User: How does this starting minibinder sit on its target, a glyoxalase from an unclassified Polaribacter?

Starting design: GEEEEEEEEELELEEEQDELFDEIFEGLDSEDYWERYDEFYDFLDEKNIDIEDEDFTAKEFVEVLKEFLEEINQ

Target: MDARKDLRPVLPTIEETDKCSVEEKFQNETLRQIIKLQHYLLIALFKTYAFTRKTDLQTTSEQRIKRFIESALSKDLAFKNRLIGVIIGQFTMEELEIYKENSSEFNKRILAILKKRLKDSLSELVPKASIL

Reply: The strongly acidic, 74-residue binder has no reliably predicted position on the target. All structures and outcomes here are computed rather than measured, so real binding may differ.

User: What does Y37F do to the binder?

Reply: Y37F raises computed binding and becomes the current lead. The binder now takes a defined position, with F37 in helix 2 against target R67 and F68. Only a hydroxyl is removed, which suggests that this patch prefers a nonpolar ring.

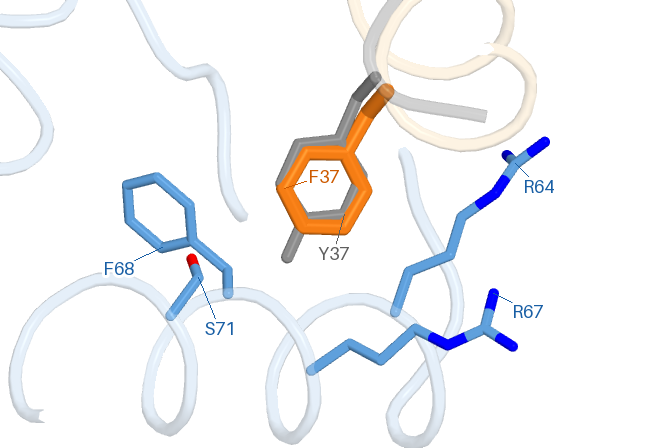
Y37F with the old side chain in gray, the new one in orange, and target R64, R67, F68 and S71 in blue. These views use one predicted model apiece and draw its polar contacts as dashes; the text counts only contacts that most of the models share.

User: What about adding E14W?

Reply: E14W is disfavored by the calculation and is dropped. In helix 1, E14 rests on target L77 and A78 and hydrogen-bonds to target N81. With tryptophan, the binder's placement becomes uncertain, possibly because the ring is too bulky here.

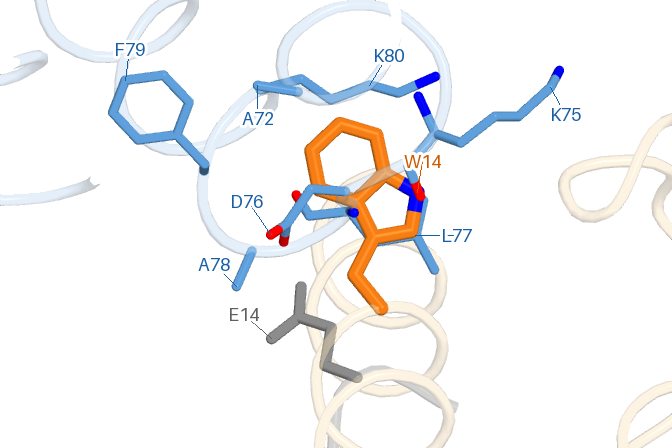
E14W laid onto the earlier design's pose, near target D76, L77 and A78.

User: How does F37L fare?

Reply: F37L is predicted to destabilize the complex, so F37 stays. The variant has no dependable docked position. Leucine is also hydrophobic, but it may lack the broad, flat face needed to cover target R67 and F68.

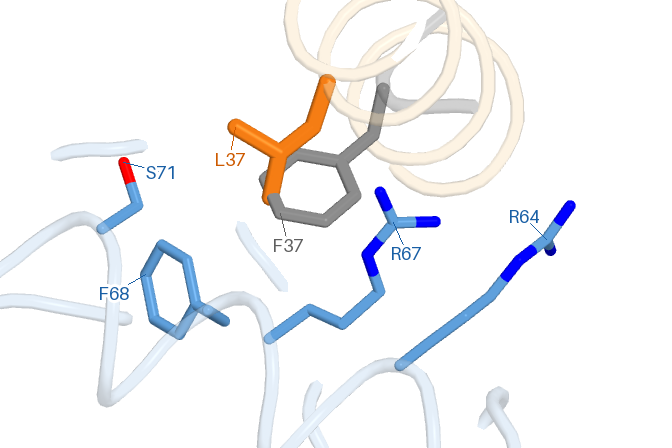
F37L beside target R64, R67, F68 and S71.

User: And D38N?

Reply: Computed binding goes down sharply with D38N. In the current lead, which stays, D38 of helix 2 forms salt bridges with target R64 and R67. Asparagine has a similar shape but is neutral, and the variant cannot be placed reliably, so the charge probably helps anchor this helix.

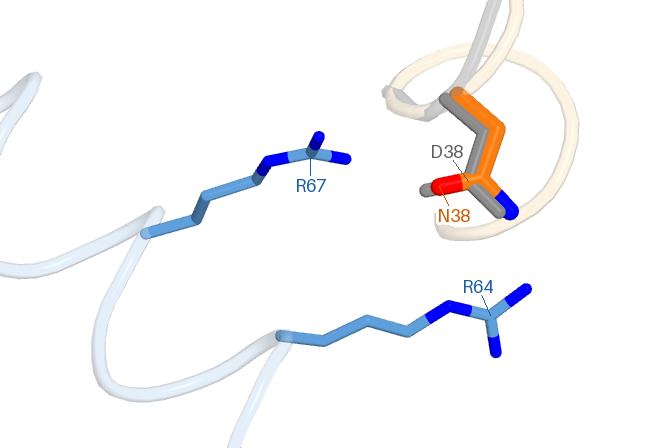
D38N overlaid on the earlier design's pose, with target R64 and R67.

User: What happens with E10F/E14V?

Reply: E10F/E14V is predicted to stabilize the complex, and both replacements are carried forward. In helix 1, E10 only grazes target L77 and N81, whereas F10 lies against that leucine. V14 keeps contact with target L77 but gives up the glutamate's hydrogen bond to N81. Elsewhere, binder Y41 gains a hydrogen bond to the backbone of target R67. Nonpolar cover for the leucine plausibly helps, though neither replacement can be credited alone.

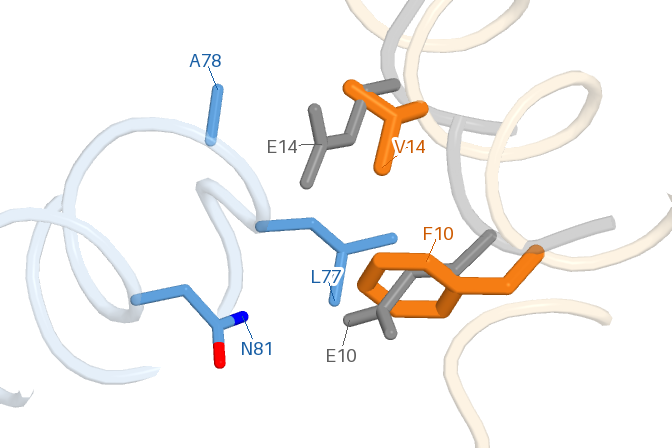
E10F/E14V with target L77, A78 and N81.

User: How does F37I/E52H compare?

Reply: The calculation disfavors F37I/E52H, leaving the current lead in place. I37 loses target F68 and hardly reaches R67. In the binder's loop, H52 removes a like-charge pairing with target E70 but only brushes that residue, S74 and K75. Binder Y41 switches its hydrogen bond to target S71, while binder W34 loses its bond to the target D56 backbone. The result fits a ring preference at position 37, although H52 may contribute.

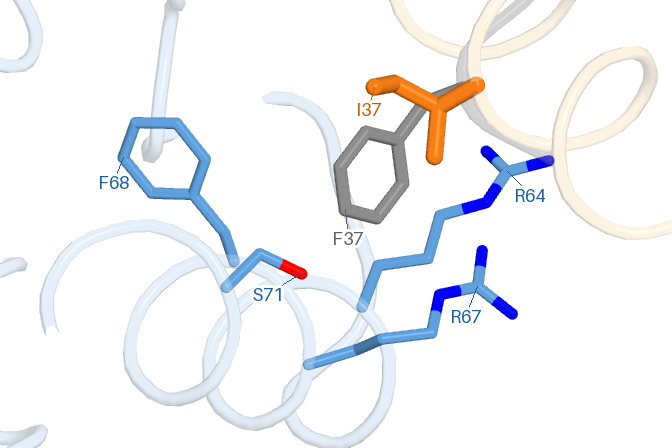
F37I near target R67, F68 and S71.

User: What about Q17H/Y33H/W34Y?

Reply: Q17H/Y33H/W34Y is predicted to destabilize the complex greatly and is set aside. Binder Q17 hydrogen-bonds to the target backbone at K75 and L77, and binder Y33 to target T55. Binder W34 nestles among target T55, T60, R64 and F68. With all three replaced, no clear binding position emerges, and their shares of the loss cannot be separated.

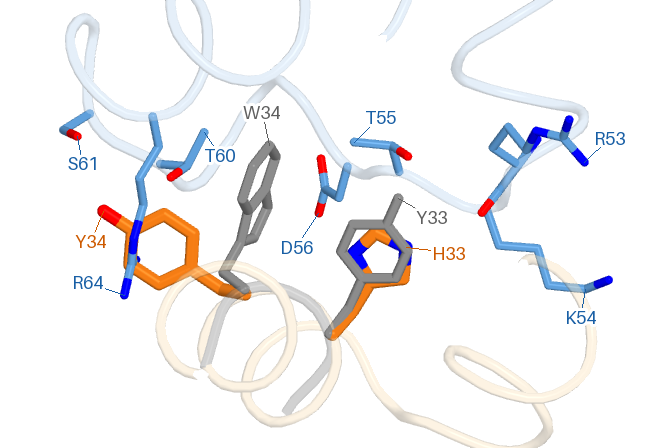
Y33H/W34Y laid onto the earlier design's pose, near target T55, D56, T60 and R64.

User: What does F21L do?

Reply: F21L sends computed binding far down, so F21 is retained. Its ring extends from helix 1 to target R53 and D76, which leucine scarcely reaches. The smaller side chain probably leaves this patch poorly covered.

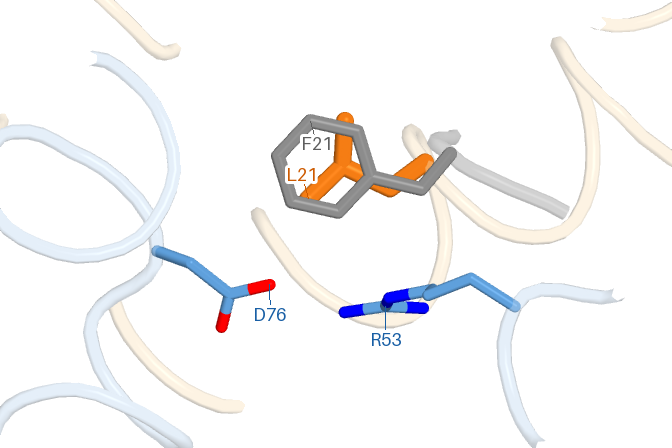
F21L beside target R53 and D76.

User: And W34F?

Reply: W34F is strongly favored by the calculation and joins the current lead. From helix 2, F34 still meets target T55, T60, R64 and F68, but lacks tryptophan's hydrogen bond to the target D56 backbone. Binder S30 bonds there instead, leaving target T59. Binder Y33 gains contact with target R53 and loses its hydrogen bond to T55, and binder D18 loses its salt bridge to target R53. The smaller, nonpolar ring may let the helix seat better.

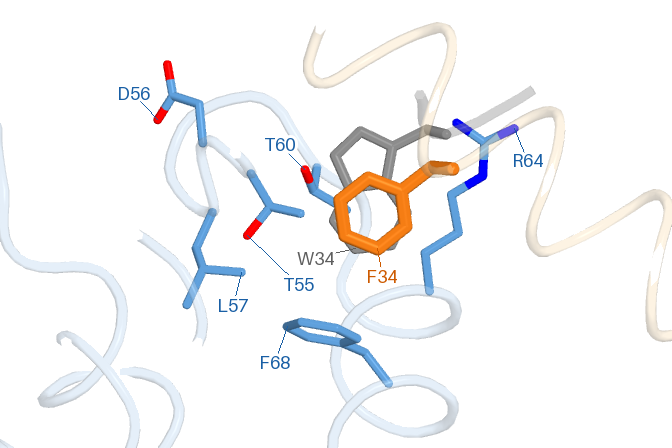
W34F among target T55, D56, L57, T60, R64 and F68.

User: What comes of Y41W/E52S/F56L?

Reply: Computed binding goes up with Y41W/E52S/F56L, and this variant becomes the current lead. W41 in helix 2 keeps tyrosine's contact with target R67, reaches E70 and hydrogen-bonds to S71. In the binder's loop, S52 turns a like-charge pairing with target E70 into a hydrogen bond, and L56 settles against target K75, which F56 only skims. The backbone of binder D53 also gains a hydrogen bond to that lysine. Reduced repulsion and closer packing could both contribute.

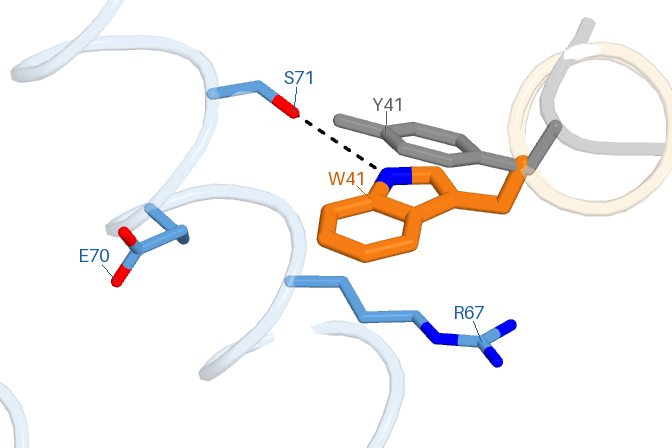
Y41W with target R67, E70 and S71.

User: How does F34Y fare?

Reply: F34Y is predicted to destabilize the complex severely, so F34 stays. Tyrosine hydrogen-bonds to the target D56 backbone but loses target F68, and binder W41 loses its bond to target S71. Tryptophan and tyrosine both make that backbone bond and both trail phenylalanine, suggesting that nonpolar fit matters more here.

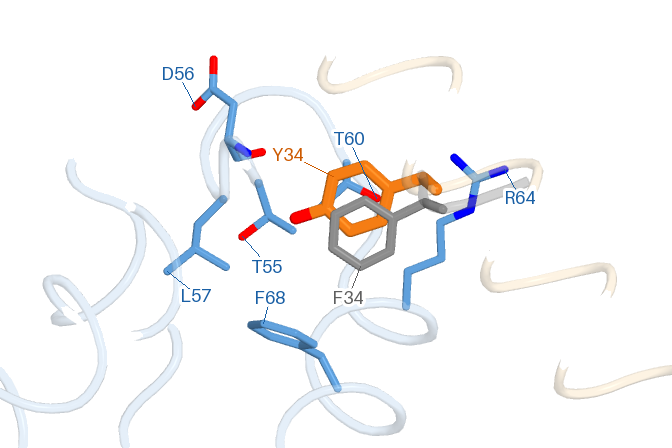
F34Y among target T55, D56, T60, R64 and F68.

User: And V14I/F34Y together?

Reply: V14I/F34Y is heavily disfavored by the calculation and is not kept. I14 touches target A78 but loses L77, while Y34 again trades target F68 for D56. The salt bridge from binder E31 to target R64 also disappears. Since F34Y alone causes a large predicted loss, isoleucine's own effect is unclear.

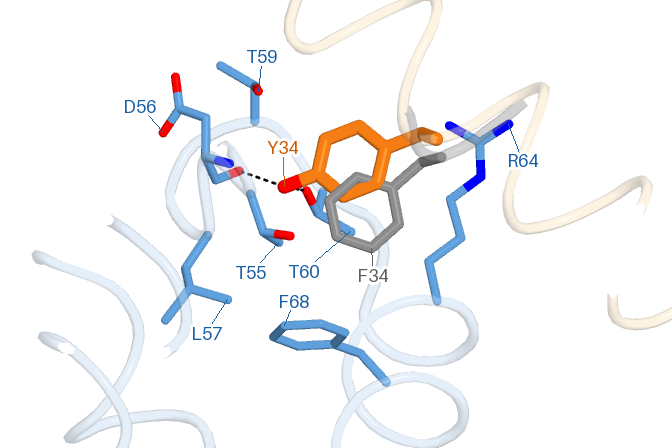
F34Y near target T55, D56, T59, T60, R64 and F68.

User: What about Y33F/E54D/I72V?

Reply: Y33F/E54D/I72V leaves computed binding about level, and the current lead stands. F33 keeps target T55 and F68 but loses R53. In the loop, D54 still touches target K108, without the glutamate's salt bridge. Position 72 in binder helix 3 has no lasting target contact either way. Binder W41 also loses its bond to target S71, so these polar contacts may be dispensable, unless opposing effects cancel.

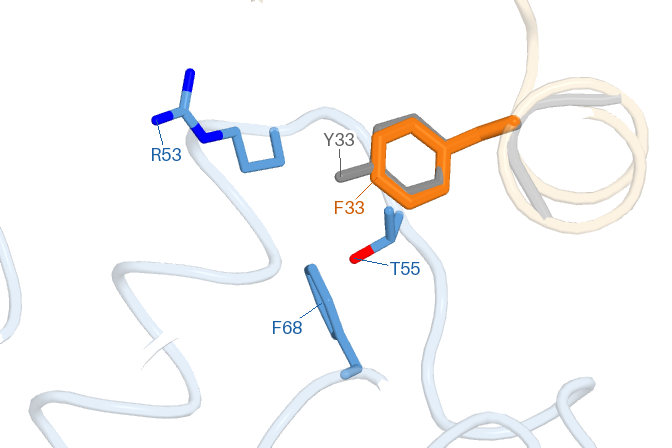
Y33F beside target R53, T55 and F68.

User: What does V14A/E35D do?

Reply: The calculation is roughly neutral on V14A/E35D, so neither replacement is adopted. The shorter A14 holds target L77 but not A78. D35 in helix 2 forms a salt bridge with target R64, which E35 hardly contacts, while binder E31 loses its own bridge to that arginine. One acidic partner may simply substitute for another.

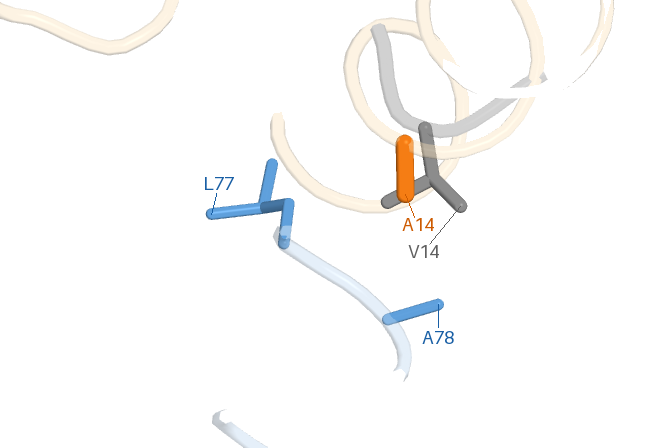
V14A with target L77 and A78.

User: How does Y33R/F34L/F61Y compare?

Reply: With Y33R/F34L/F61Y, computed binding goes down steeply, and the current lead is unchanged. R33 gives up tyrosine's contacts and brings a positive charge near target K54. L34 retains target T60 but loses T55, R64 and F68. In helix 3, Y61 lies against target K75 just as F61 does. The contacts point toward the helix 2 replacements without isolating either.

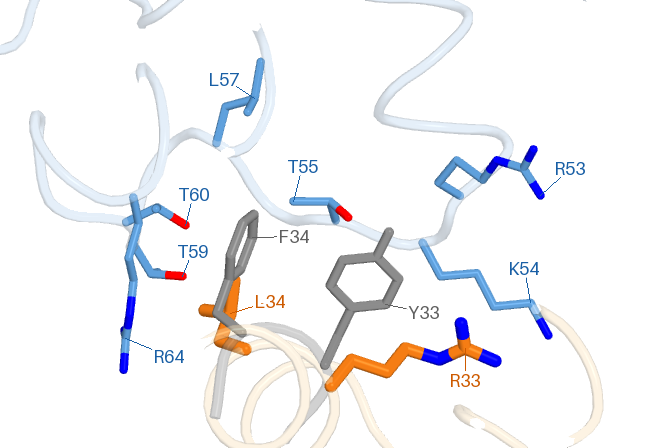
Y33R/F34L near target R53, K54, T55, T60 and R64.

User: And Y33R/I51R/D53A?

Reply: Y33R/I51R/D53A is predicted to destabilize the complex markedly and is discarded. R33 hydrogen-bonds to the target R53 backbone but again sits near target K54. In the binder's loop, R51 exchanges isoleucine's contacts with target S71 and K75 for a position near target R67, and A53 lacks the backbone hydrogen bond that D53 makes to target K75. Charge repulsion and a loosened loop are both plausible causes.

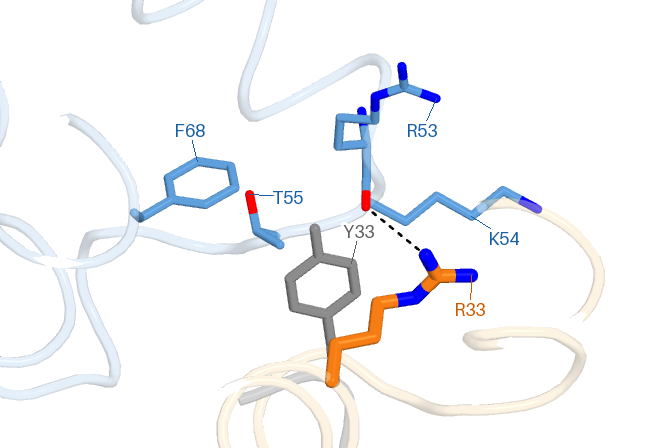
Y33R beside target R53, K54, T55 and F68.

User: Which design comes out best overall?

Reply: The variant carrying E10F/E14V/W34F/Y37F/Y41W/E52S/F56L does, with a confidently predicted interface and computed binding far above that of the start.

Its sequence: GEEEEEEEEFLELVEEQDELFDEIFEGLDSEDYFERFDEFWDFLDEKNIDISDEDLTAKEFVEVLKEFLEEINQ

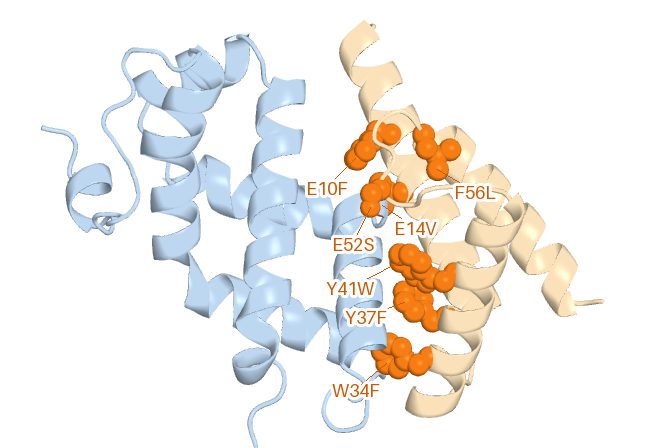
The whole final complex, with the target in pale blue, the binder in pale orange, and side chains that differ from the start as orange spheres.

User: What does this target want from a binder?

Reply: The predictions favor aromatic packing with acidic support. On binder helix 2, they prefer phenylalanine at 34, among target T55, T60, R64 and F68, and at 37, against target R67 and F68. They also favor a negative charge at binder position 38, facing target R64. Helix 1 does best with a ring at 21 near target D76, while a small nonpolar residue at 14 appears to suit target L77.

Binder W41, S52 and L56 are favored as a group around target E70, S71 and K75. Binder position 33 appears to accept tyrosine or phenylalanine, and Q17 and the binder's loop add hydrogen bonds around target K75.

The predictions argue against tryptophan at binder position 14, tyrosine at 34 or 37, leucine at 21 or 37, and neutralizing D38. Variants that put arginine near target K54 or R67 are also disfavored, though that evidence comes only from combined replacements.